The target was the beta-lactamase hydrolase-like protein phosphatase-like domain-containing protein from Alphaproteobacteria.

Target sequence: MDIRQIVEGFAAAPQLAPAEMAEAAAMGFRTILCNRPDGEQPGQPDAAEMEAAARAAGMEFRYLPVFPGAFPGDLIAGMQDALAECDTPILAYCRSGTRSTMLWALAEADKRPVGEIVEAGNRGGYDLQSLVPFLTARS

Starting nanobody (VHH) binder, numbered sequentially: EVQLVESGGGLVQPGRSLTLSCAASGSIFESDVMGWYRQAPGKQRELVAAILNRATYYADSVKGRFTISRDNAKNSIYLQMNSLRPEDTALYYCARIRRDGVYPDYWGQGTQVTVSS

This is the structural model for those sequences.
């Protein structure tokens, strides 16, 4: 697994496999958050398959699909709810981890300075510069 | 280089249907996101529907009424709009979003849809 630590309690990753859920639980993760819409790529594990594997490993699972180019307010609010409600640490994934990190950033924009959010993304290897105008508007 | 040309807009009565088409010139790869945006008078442009491979997105205001589809052999995308409402009145744009992007990098010229009795 390619785990990208963003902040305490939240990490992002590229696409995970169902077989990796037991390993994620052994690493101490309590929640898996799927940000990848079903059907994006042939051979992609469906969210239902990932959920079954995560729950079998004793973790919570949330499906909050982020379609590229689409961050509607109800999606951001759903992420805020997940961050507040789910047991930590959370491991979120999409295709590359970028959308998971972007949704995290938008959900945290009212709680953290934009500079801290961008730096947190950079530590995980995610460039959030294109998101700065949207983060500023929400902060 | 990509050029996008919309067609199929018009004036229709509430409850009727329209199909919008978008023909792309140049290369459209399956890994690129294609979408329909709309802009009502006095409002910001909003994403209405998008497609990437088999994955689709619909704004809540159009779910169950609108269907996006893609024909890669014809380099085209379509928006089937059923049960049209006056609130759907807008200029409709076809757009391409890079897979890891947040904004379209190519836009069509737009086609007007007016829903009025």
């Amino acid at each position: 697994m390619d785990i990208r630590q963003i902040v305490e309690g939240f990490a992002a990753a590229p696409q995970l496999a169902p077989a990796e859920m037991a390993e994620a639980a052994a690493m101490g993760f309590r929640t898996i958050l799927c940000n990848r819409p079903d059907g994006e790529q042939p051979g992609q594990p469906d969210a239902a398959e990932m959920e079954a594997a995560a729950r079998a490993a004793g973790m919570e699972f949330r499906y909050l699909p982020v379609f590229p180019g689409a961050f509607p307010g109800d999606l951001i609010a759903g992420m805020q709810d997940a961050l507040a409600e789910c047991d930590t640490p959370i491991l979120a994934y999409c295709r590359s981890g970028t959308r998971s990190t972007m949704l995290w950033a938008l959900a945290e924009a009212d709680k953290r300075p934009v500079g801290e959010i961008v730096e947190a993304g950079n530590r995980g290897g995610y460039d959030l510069q294109s998101l700065v105008p949207f983060l500023t508007a929400r902060s | 280089e990509v050029q996008l040309v919309e067609s199929g807009g018009g004036l229709v009565q509430p409850g009727r249907s329209l199909t919008l088409s978008c023909a792309a010139s140049g290369s459209i790869f399956e890994s690129d996101v294609m979408g329909w945006y709309r802009q009502a008078p006095g409002k910001q442009r909003e994403l209405v529907a998008a497609i990437l491979n088999r994955a689709t997105y619909y704004a809540d205001s159009v779910k169950g009424r609108f269907t996006i589809s893609r024909d890669n052999a014809k380099n085209s995308i379509y928006l089937q709009m059923n049960s049209l409402r006056p609130e759907d009145t807008a200029l409709y744009y076809c757009a391409r979003i890079r897979r890891d992007g947040v904004y379209p990098d190519y836009w069509g010229q737009g086609t007007q849809v007016t829903v009025s009795s």

All structures and binding effects described here were computed rather than measured.

## Mutant 1

Introduced into the starting design, R54H produced a large loss in predicted binding. In CDR2, Arg54 had rested against target Gly39, and their backbones had shared a hydrogen bond. Histidine could in principle keep that bond, so the contacts did not explain why the mutant lacked a reliable pose.

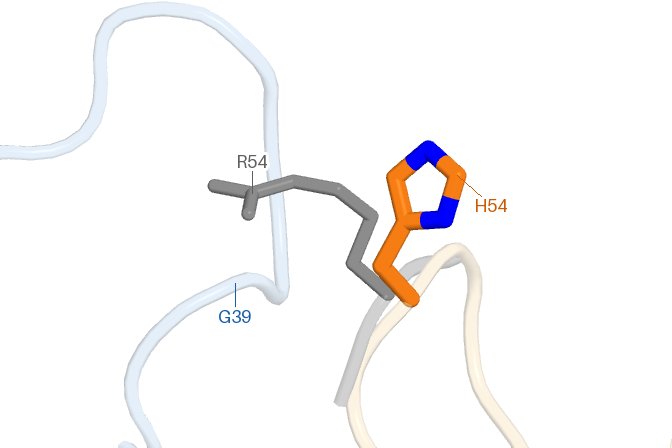
R54H beside target Gly39, with the old side chain in gray, the new one in orange and the target in blue. The close-ups each come from a single predicted structure, whose polar contacts are dashed; a bond that most other predictions lack is treated as absent in the text.

## Mutant 2

Predicted affinity for A50F was severely compromised. Ala50 in CDR2 had sat against target Phe67, and the mutant could not be placed with confidence, suggesting too little room for an added ring.

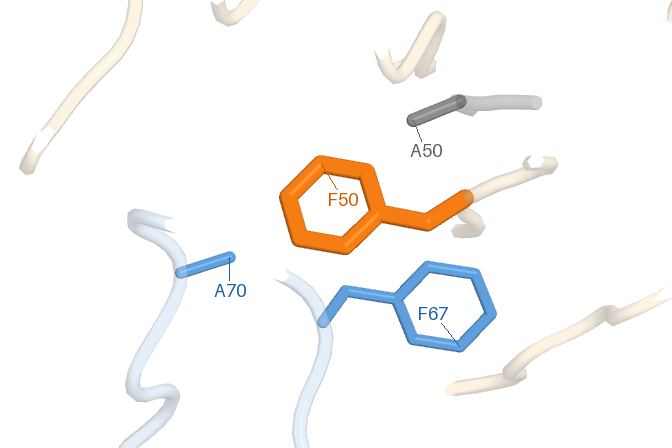
A50F with target Phe67 and Ala70.

## Mutant 3

Relative to the starting design, V102L was predicted to bind better. In CDR3, Val102 had contacted target Met102, whereas leucine reached target Phe71, Leu131 and Phe134. The longer side chain probably filled this hydrophobic patch more fully, outweighing a lost contact between framework Leu47 and target Ala70. This mutant became the best design so far.

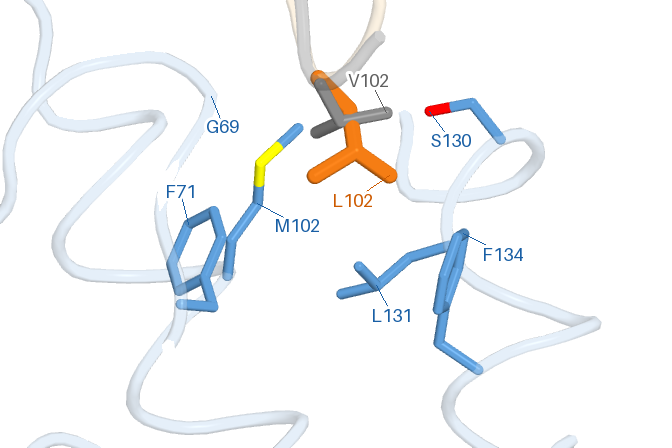
V102L among target Phe71, Met102, Leu131 and Phe134.

## Mutant 4

Added to V102L, I51L/D100S looked like a large step backward in the predictions. Binder residue 51 only grazed target Phe67 in either form. Ser100 lost the aspartate's light contacts with target Ser96 and Met102, and binder Arg99 left target Arg95, although binder Leu52 gained target Pro68. Removing a negative charge near these arginines may have hurt, but neither substitution was tested alone.

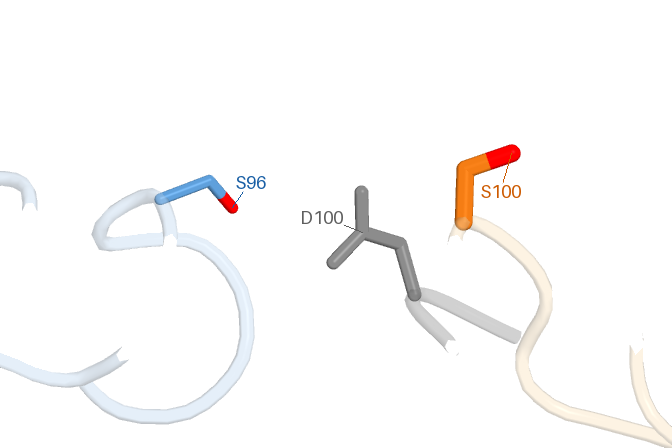
D100S near target Ser96.

## Mutant 5

Introduced into the best design so far, N53R/A55D/Y57F/G101Y sharply reduced predicted binding. Binder Asn53 and Ala55 had hydrogen-bonded to the backbone of target Gly39 and leaned on Glu40. No dependable pose emerged; repulsion between the new Asp55 and target Asp38 and Glu40 was one possible cause.

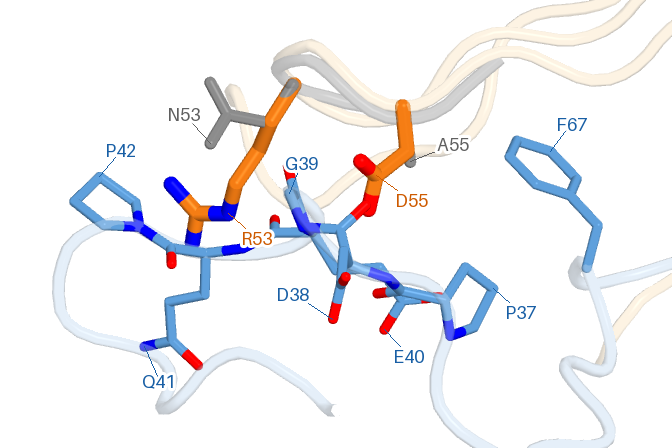
A55D and N53R laid onto the earlier design's pose, near target Asp38, Gly39 and Glu40.

## Mutant 6

Computed affinity for N53L/A55Q was greatly reduced. Leu53 only brushed target Gly39, Glu40 and Gln41, while Gln55 bonded to the backbone of target Asp38. Binder residues 53 to 55 all lost their hydrogen bonds to target Gly39, which probably cost more than was recovered by the new bond and binder Leu47's return to target Ala70.

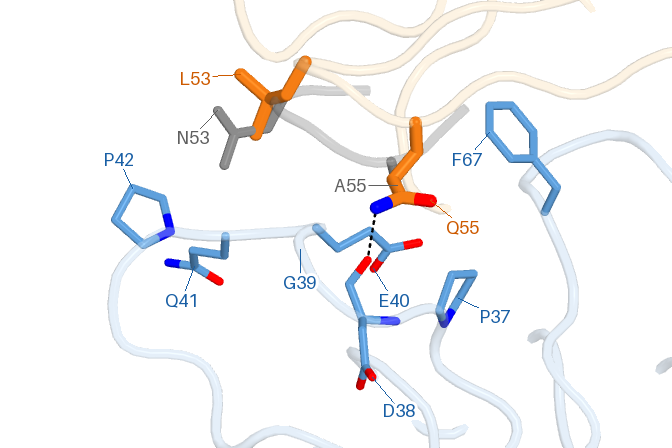
A55Q and N53L along the target loop from Pro37 to Pro42.

## Mutant 7

Relative to the best design so far, L52N/Y57I/R99M/G101T was expected to bind far worse. Binder Leu52 and Tyr57 had both lain against target Phe67. Making one polar and removing the other's ring may have weakened that hydrophobic contact, although the mutant's placement was too uncertain to tell.

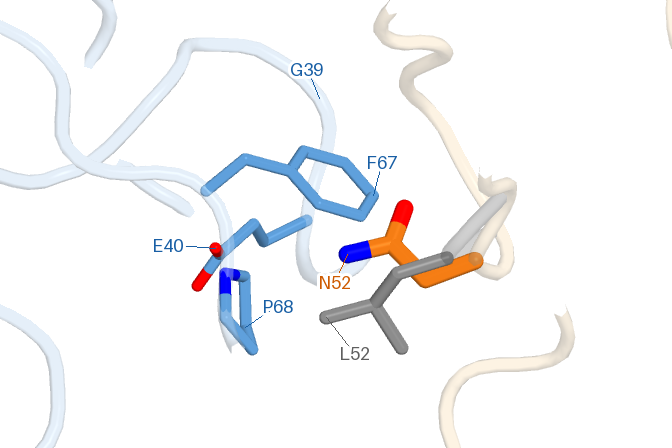
L52N overlaid on the earlier design's pose, with target Glu40, Phe67 and Pro68.

## Mutant 8

The V33I/A50R/R99D/Y103L mutant looked like a major setback for modelled binding. It had no well-defined pose. Asp99 might have complemented target Arg95, but any benefit was possibly overwhelmed by crowding at target Phe67, where binder Val33 and Ala50 had sat, or by removing the aromatic ring that had met target Phe134.

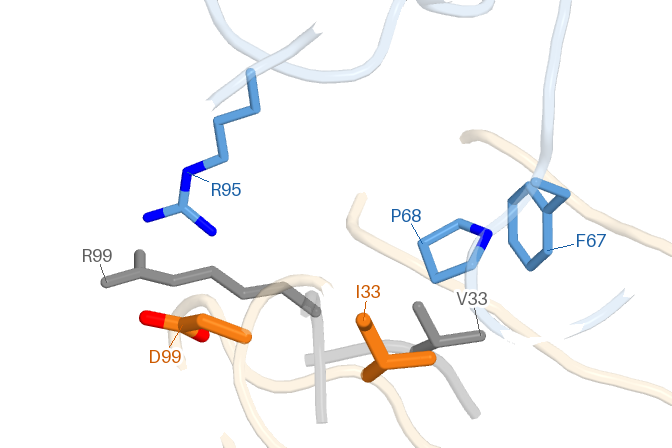
R99D and V33I with target Phe67, Pro68 and Arg95.

## Mutant 9

In the best design so far, V33I/N53D/A55L/R99D caused a steep loss in predicted binding. Binder Asn53 and Ala55 had contacted target Gly39 and Glu40, and an acid and a bulkier side chain may have suited that acidic loop poorly. Without a trustworthy pose, the cause remained unresolved.

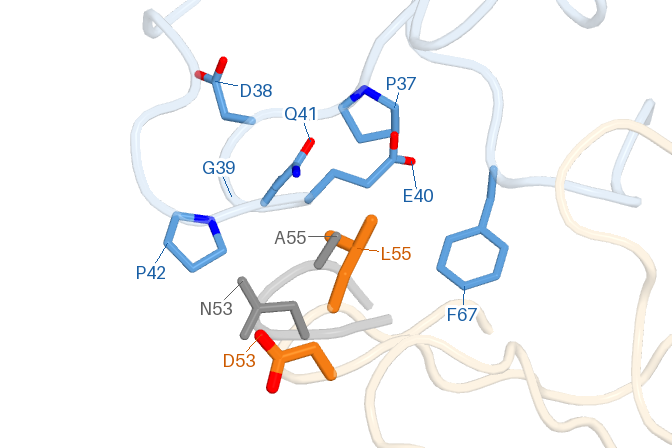
A55L and N53D beside target Asp38, Gly39 and Glu40.

## Mutant 10

Modelled affinity for T56R/Y57R/G101M/L102N was heavily compromised. Binder Tyr57 had covered target Phe67 and Ala70, and binder Leu102 had occupied the patch around target Leu131. The mutant could not be positioned reliably, plausibly because charged or polar groups replaced both partners of these nonpolar surfaces.

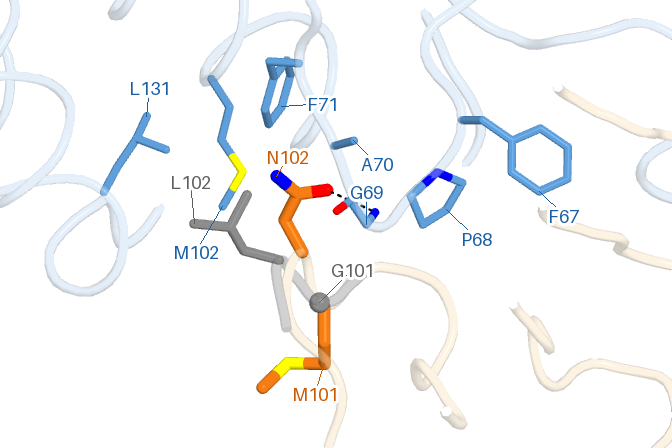
L102N and G101M with target Pro68, Gly69, Phe71 and Leu131.

## Mutant 11

Compared with the best design so far, N53Y/D100T/L102Q/Y103F was predicted to bind much worse. Tyr53 spread over target Glu40, Gln41 and Pro42 but lacked the hydrogen bond to Gly39. Thr100 made no lasting contact, while Phe103 stayed on target Phe134. Gln102 left the hydrophobic patch, bonding to the backbone of target Gly69 and touching target Arg99 and Met102. The new contacts apparently did not repay those lost.

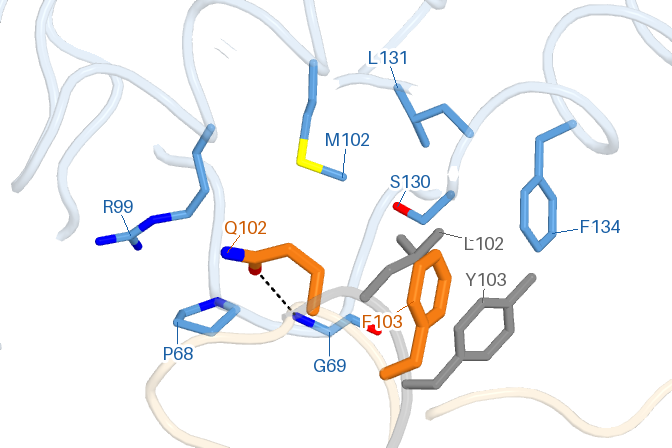
L102Q and Y103F with target Gly69, Arg99, Met102 and Phe134.

## Mutant 12

The L52R/G101Y mutant appeared to be a long step backward in computed binding. Binder Leu52 had nestled against target Glu40 and Phe67, and binder Gly101 had skimmed target Pro68 and Gly69. No convincing pose was found, perhaps because the larger side chains crowded the Phe67 loop.

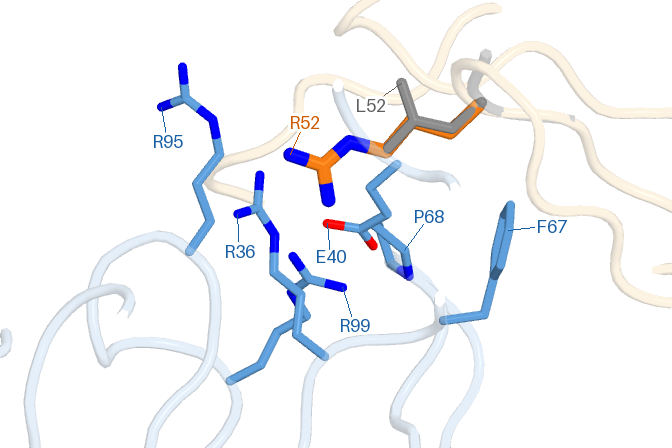
L52R laid onto the earlier design's pose, among target Arg36, Glu40, Phe67, Arg95 and Arg99.

## Mutant 13

Introduced into the best design so far, L52Y produced a large drop in predicted binding. Replacing the leucine that had met target Glu40 and Phe67 left the pose uncertain, suggesting that tyrosine was poorly accommodated in this sequence background.

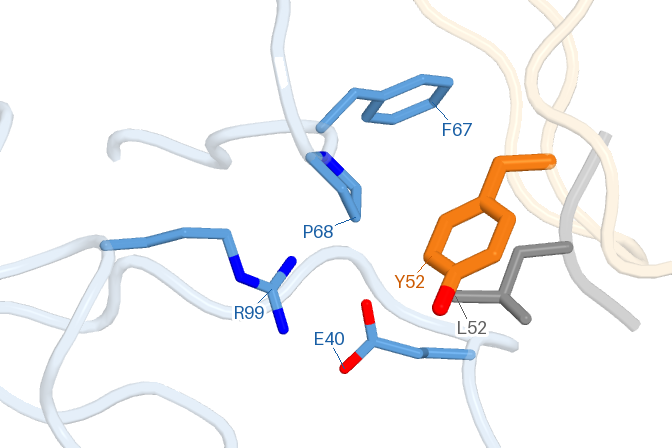
L52Y with target Glu40, Phe67, Pro68 and Arg99.

## Mutant 14

Predicted affinity for I97E was reduced. In CDR3, Ile97 had lightly touched target Pro68 and Gly69; glutamate kept only the touch on Pro68, which binder Leu52 now also contacted. The contacts changed little, but a charge beside the nonpolar proline may have been unfavorable.

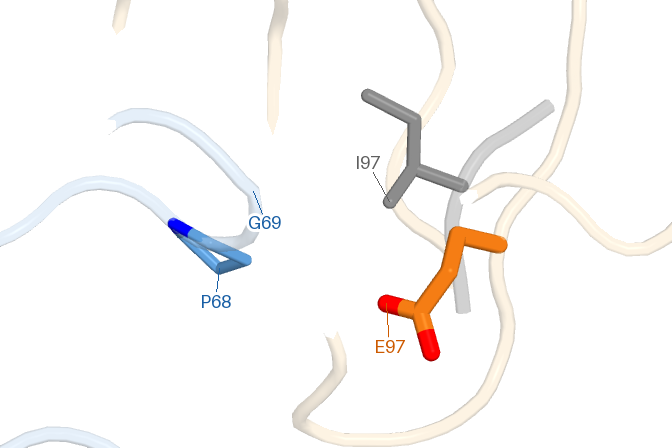
I97E beside target Pro68 and Gly69.

## Mutant 15

Relative to the best design so far, still V102L alone, L52Y/R98E was predicted to bind better. Tyr52 kept the contacts with target Glu40 and Phe67 and added Pro68. Glu98 merely grazed Pro68, whereas Arg98 had had no stable contact. Nearby, binder Ile97 engaged target Pro68, binder Asp100 met target Thr98, and binder Gly101 formed a backbone hydrogen bond with target Gly69. In exchange, binder Asn53 lost its bond to target Gly39, and binder Ala55 its contact with target Glu40.

Because L52Y alone had fared far worse, R98E made the difference in this pairing, possibly by repositioning CDR3 or reducing positive charge near the target's arginines. R98E was not tested alone. Both substitutions were carried forward.

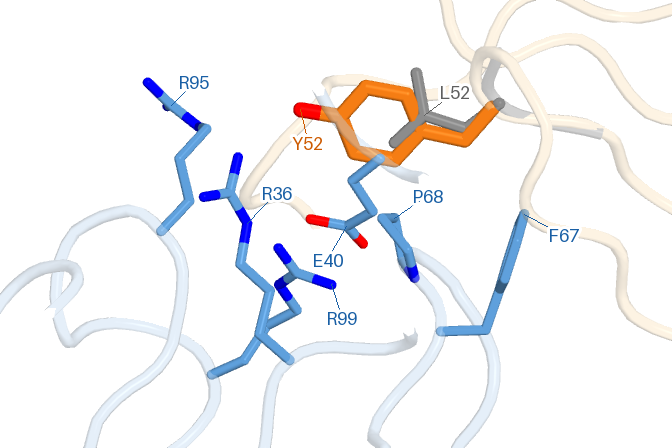
L52Y among target Arg36, Glu40, Phe67, Pro68, Arg95 and Arg99.

## Mutant 16

Added to L52Y/R98E/V102L, R54K/T56I/R99P/Y103F looked like an improvement in predicted binding. Lys54 kept the backbone bond to target Gly39 and settled against it. Ile56 still only brushed target Phe67, and Phe103 remained on target Phe134. Pro99 made only faint contacts but removed the positive charge that binder Arg99 had held near target Arg95. That relief may have outweighed the lost bond between binder Gly101 and target Gly69, although no substitution was isolated. All four were retained.

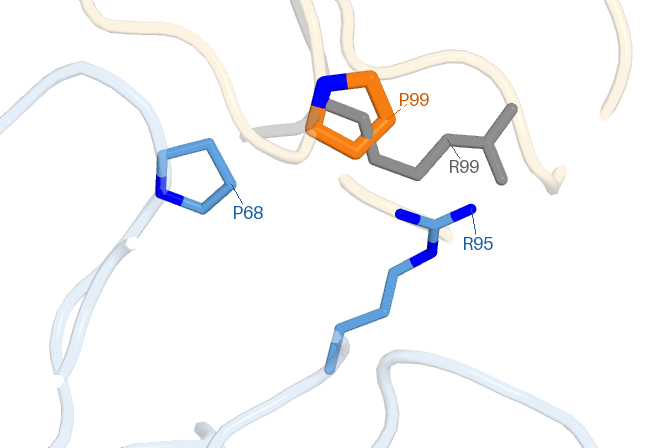
R99P with target Pro68 and Arg95.

## Final design and target preferences

The best design overall carried L52Y/R54K/T56I/R98E/R99P/V102L/Y103F. It had a confidently modelled interface and was predicted to bind far better than the starting design.

Final sequence: EVQLVESGGGLVQPGRSLTLSCAASGSIFESDVMGWYRQAPGKQRELVAAIYNKAIYYADSVKGRFTISRDNAKNSIYLQMNSLRPEDTALYYCARIEPDGLFPDYWGQGTQVTVSS

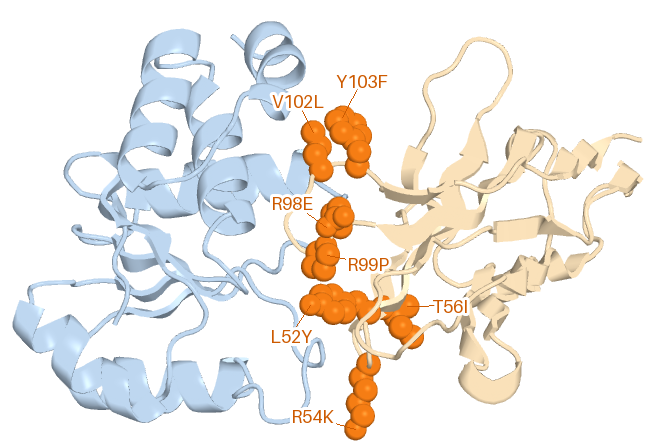
The final complex, with the target in pale blue, the binder in pale orange and the substituted side chains as orange spheres.

The predictions favored hydrophobic cover of two target surfaces. Binder Val33, Ala50, Tyr52, Tyr57 and Ile97 covered the loop around target Phe67 and Pro68, with alanine preferred at 50 and tyrosine favored at 52 only alongside Glu98. Leucine at binder position 102 and an aromatic ring at 103 suited the patch formed by target Phe71, Leu131 and Phe134.

The favored polar contacts were backbone hydrogen bonds from binder residues 54 and 55 to target Gly39, with asparagine at 53, arginine or lysine at 54 and alanine at 55. In the final model, binder Asp100 also formed a salt bridge with target Arg95 and a hydrogen bond with target Ser96, next to the uncharged binder Pro99.

The predictions argued against bulk at binder position 50, histidine at 54 and glutamate at 97. On the weaker evidence of combined substitutions, they also disfavored polar side chains at 102 and replacement of binder Asn53, Ala55, Tyr57, Asp100 or Gly101.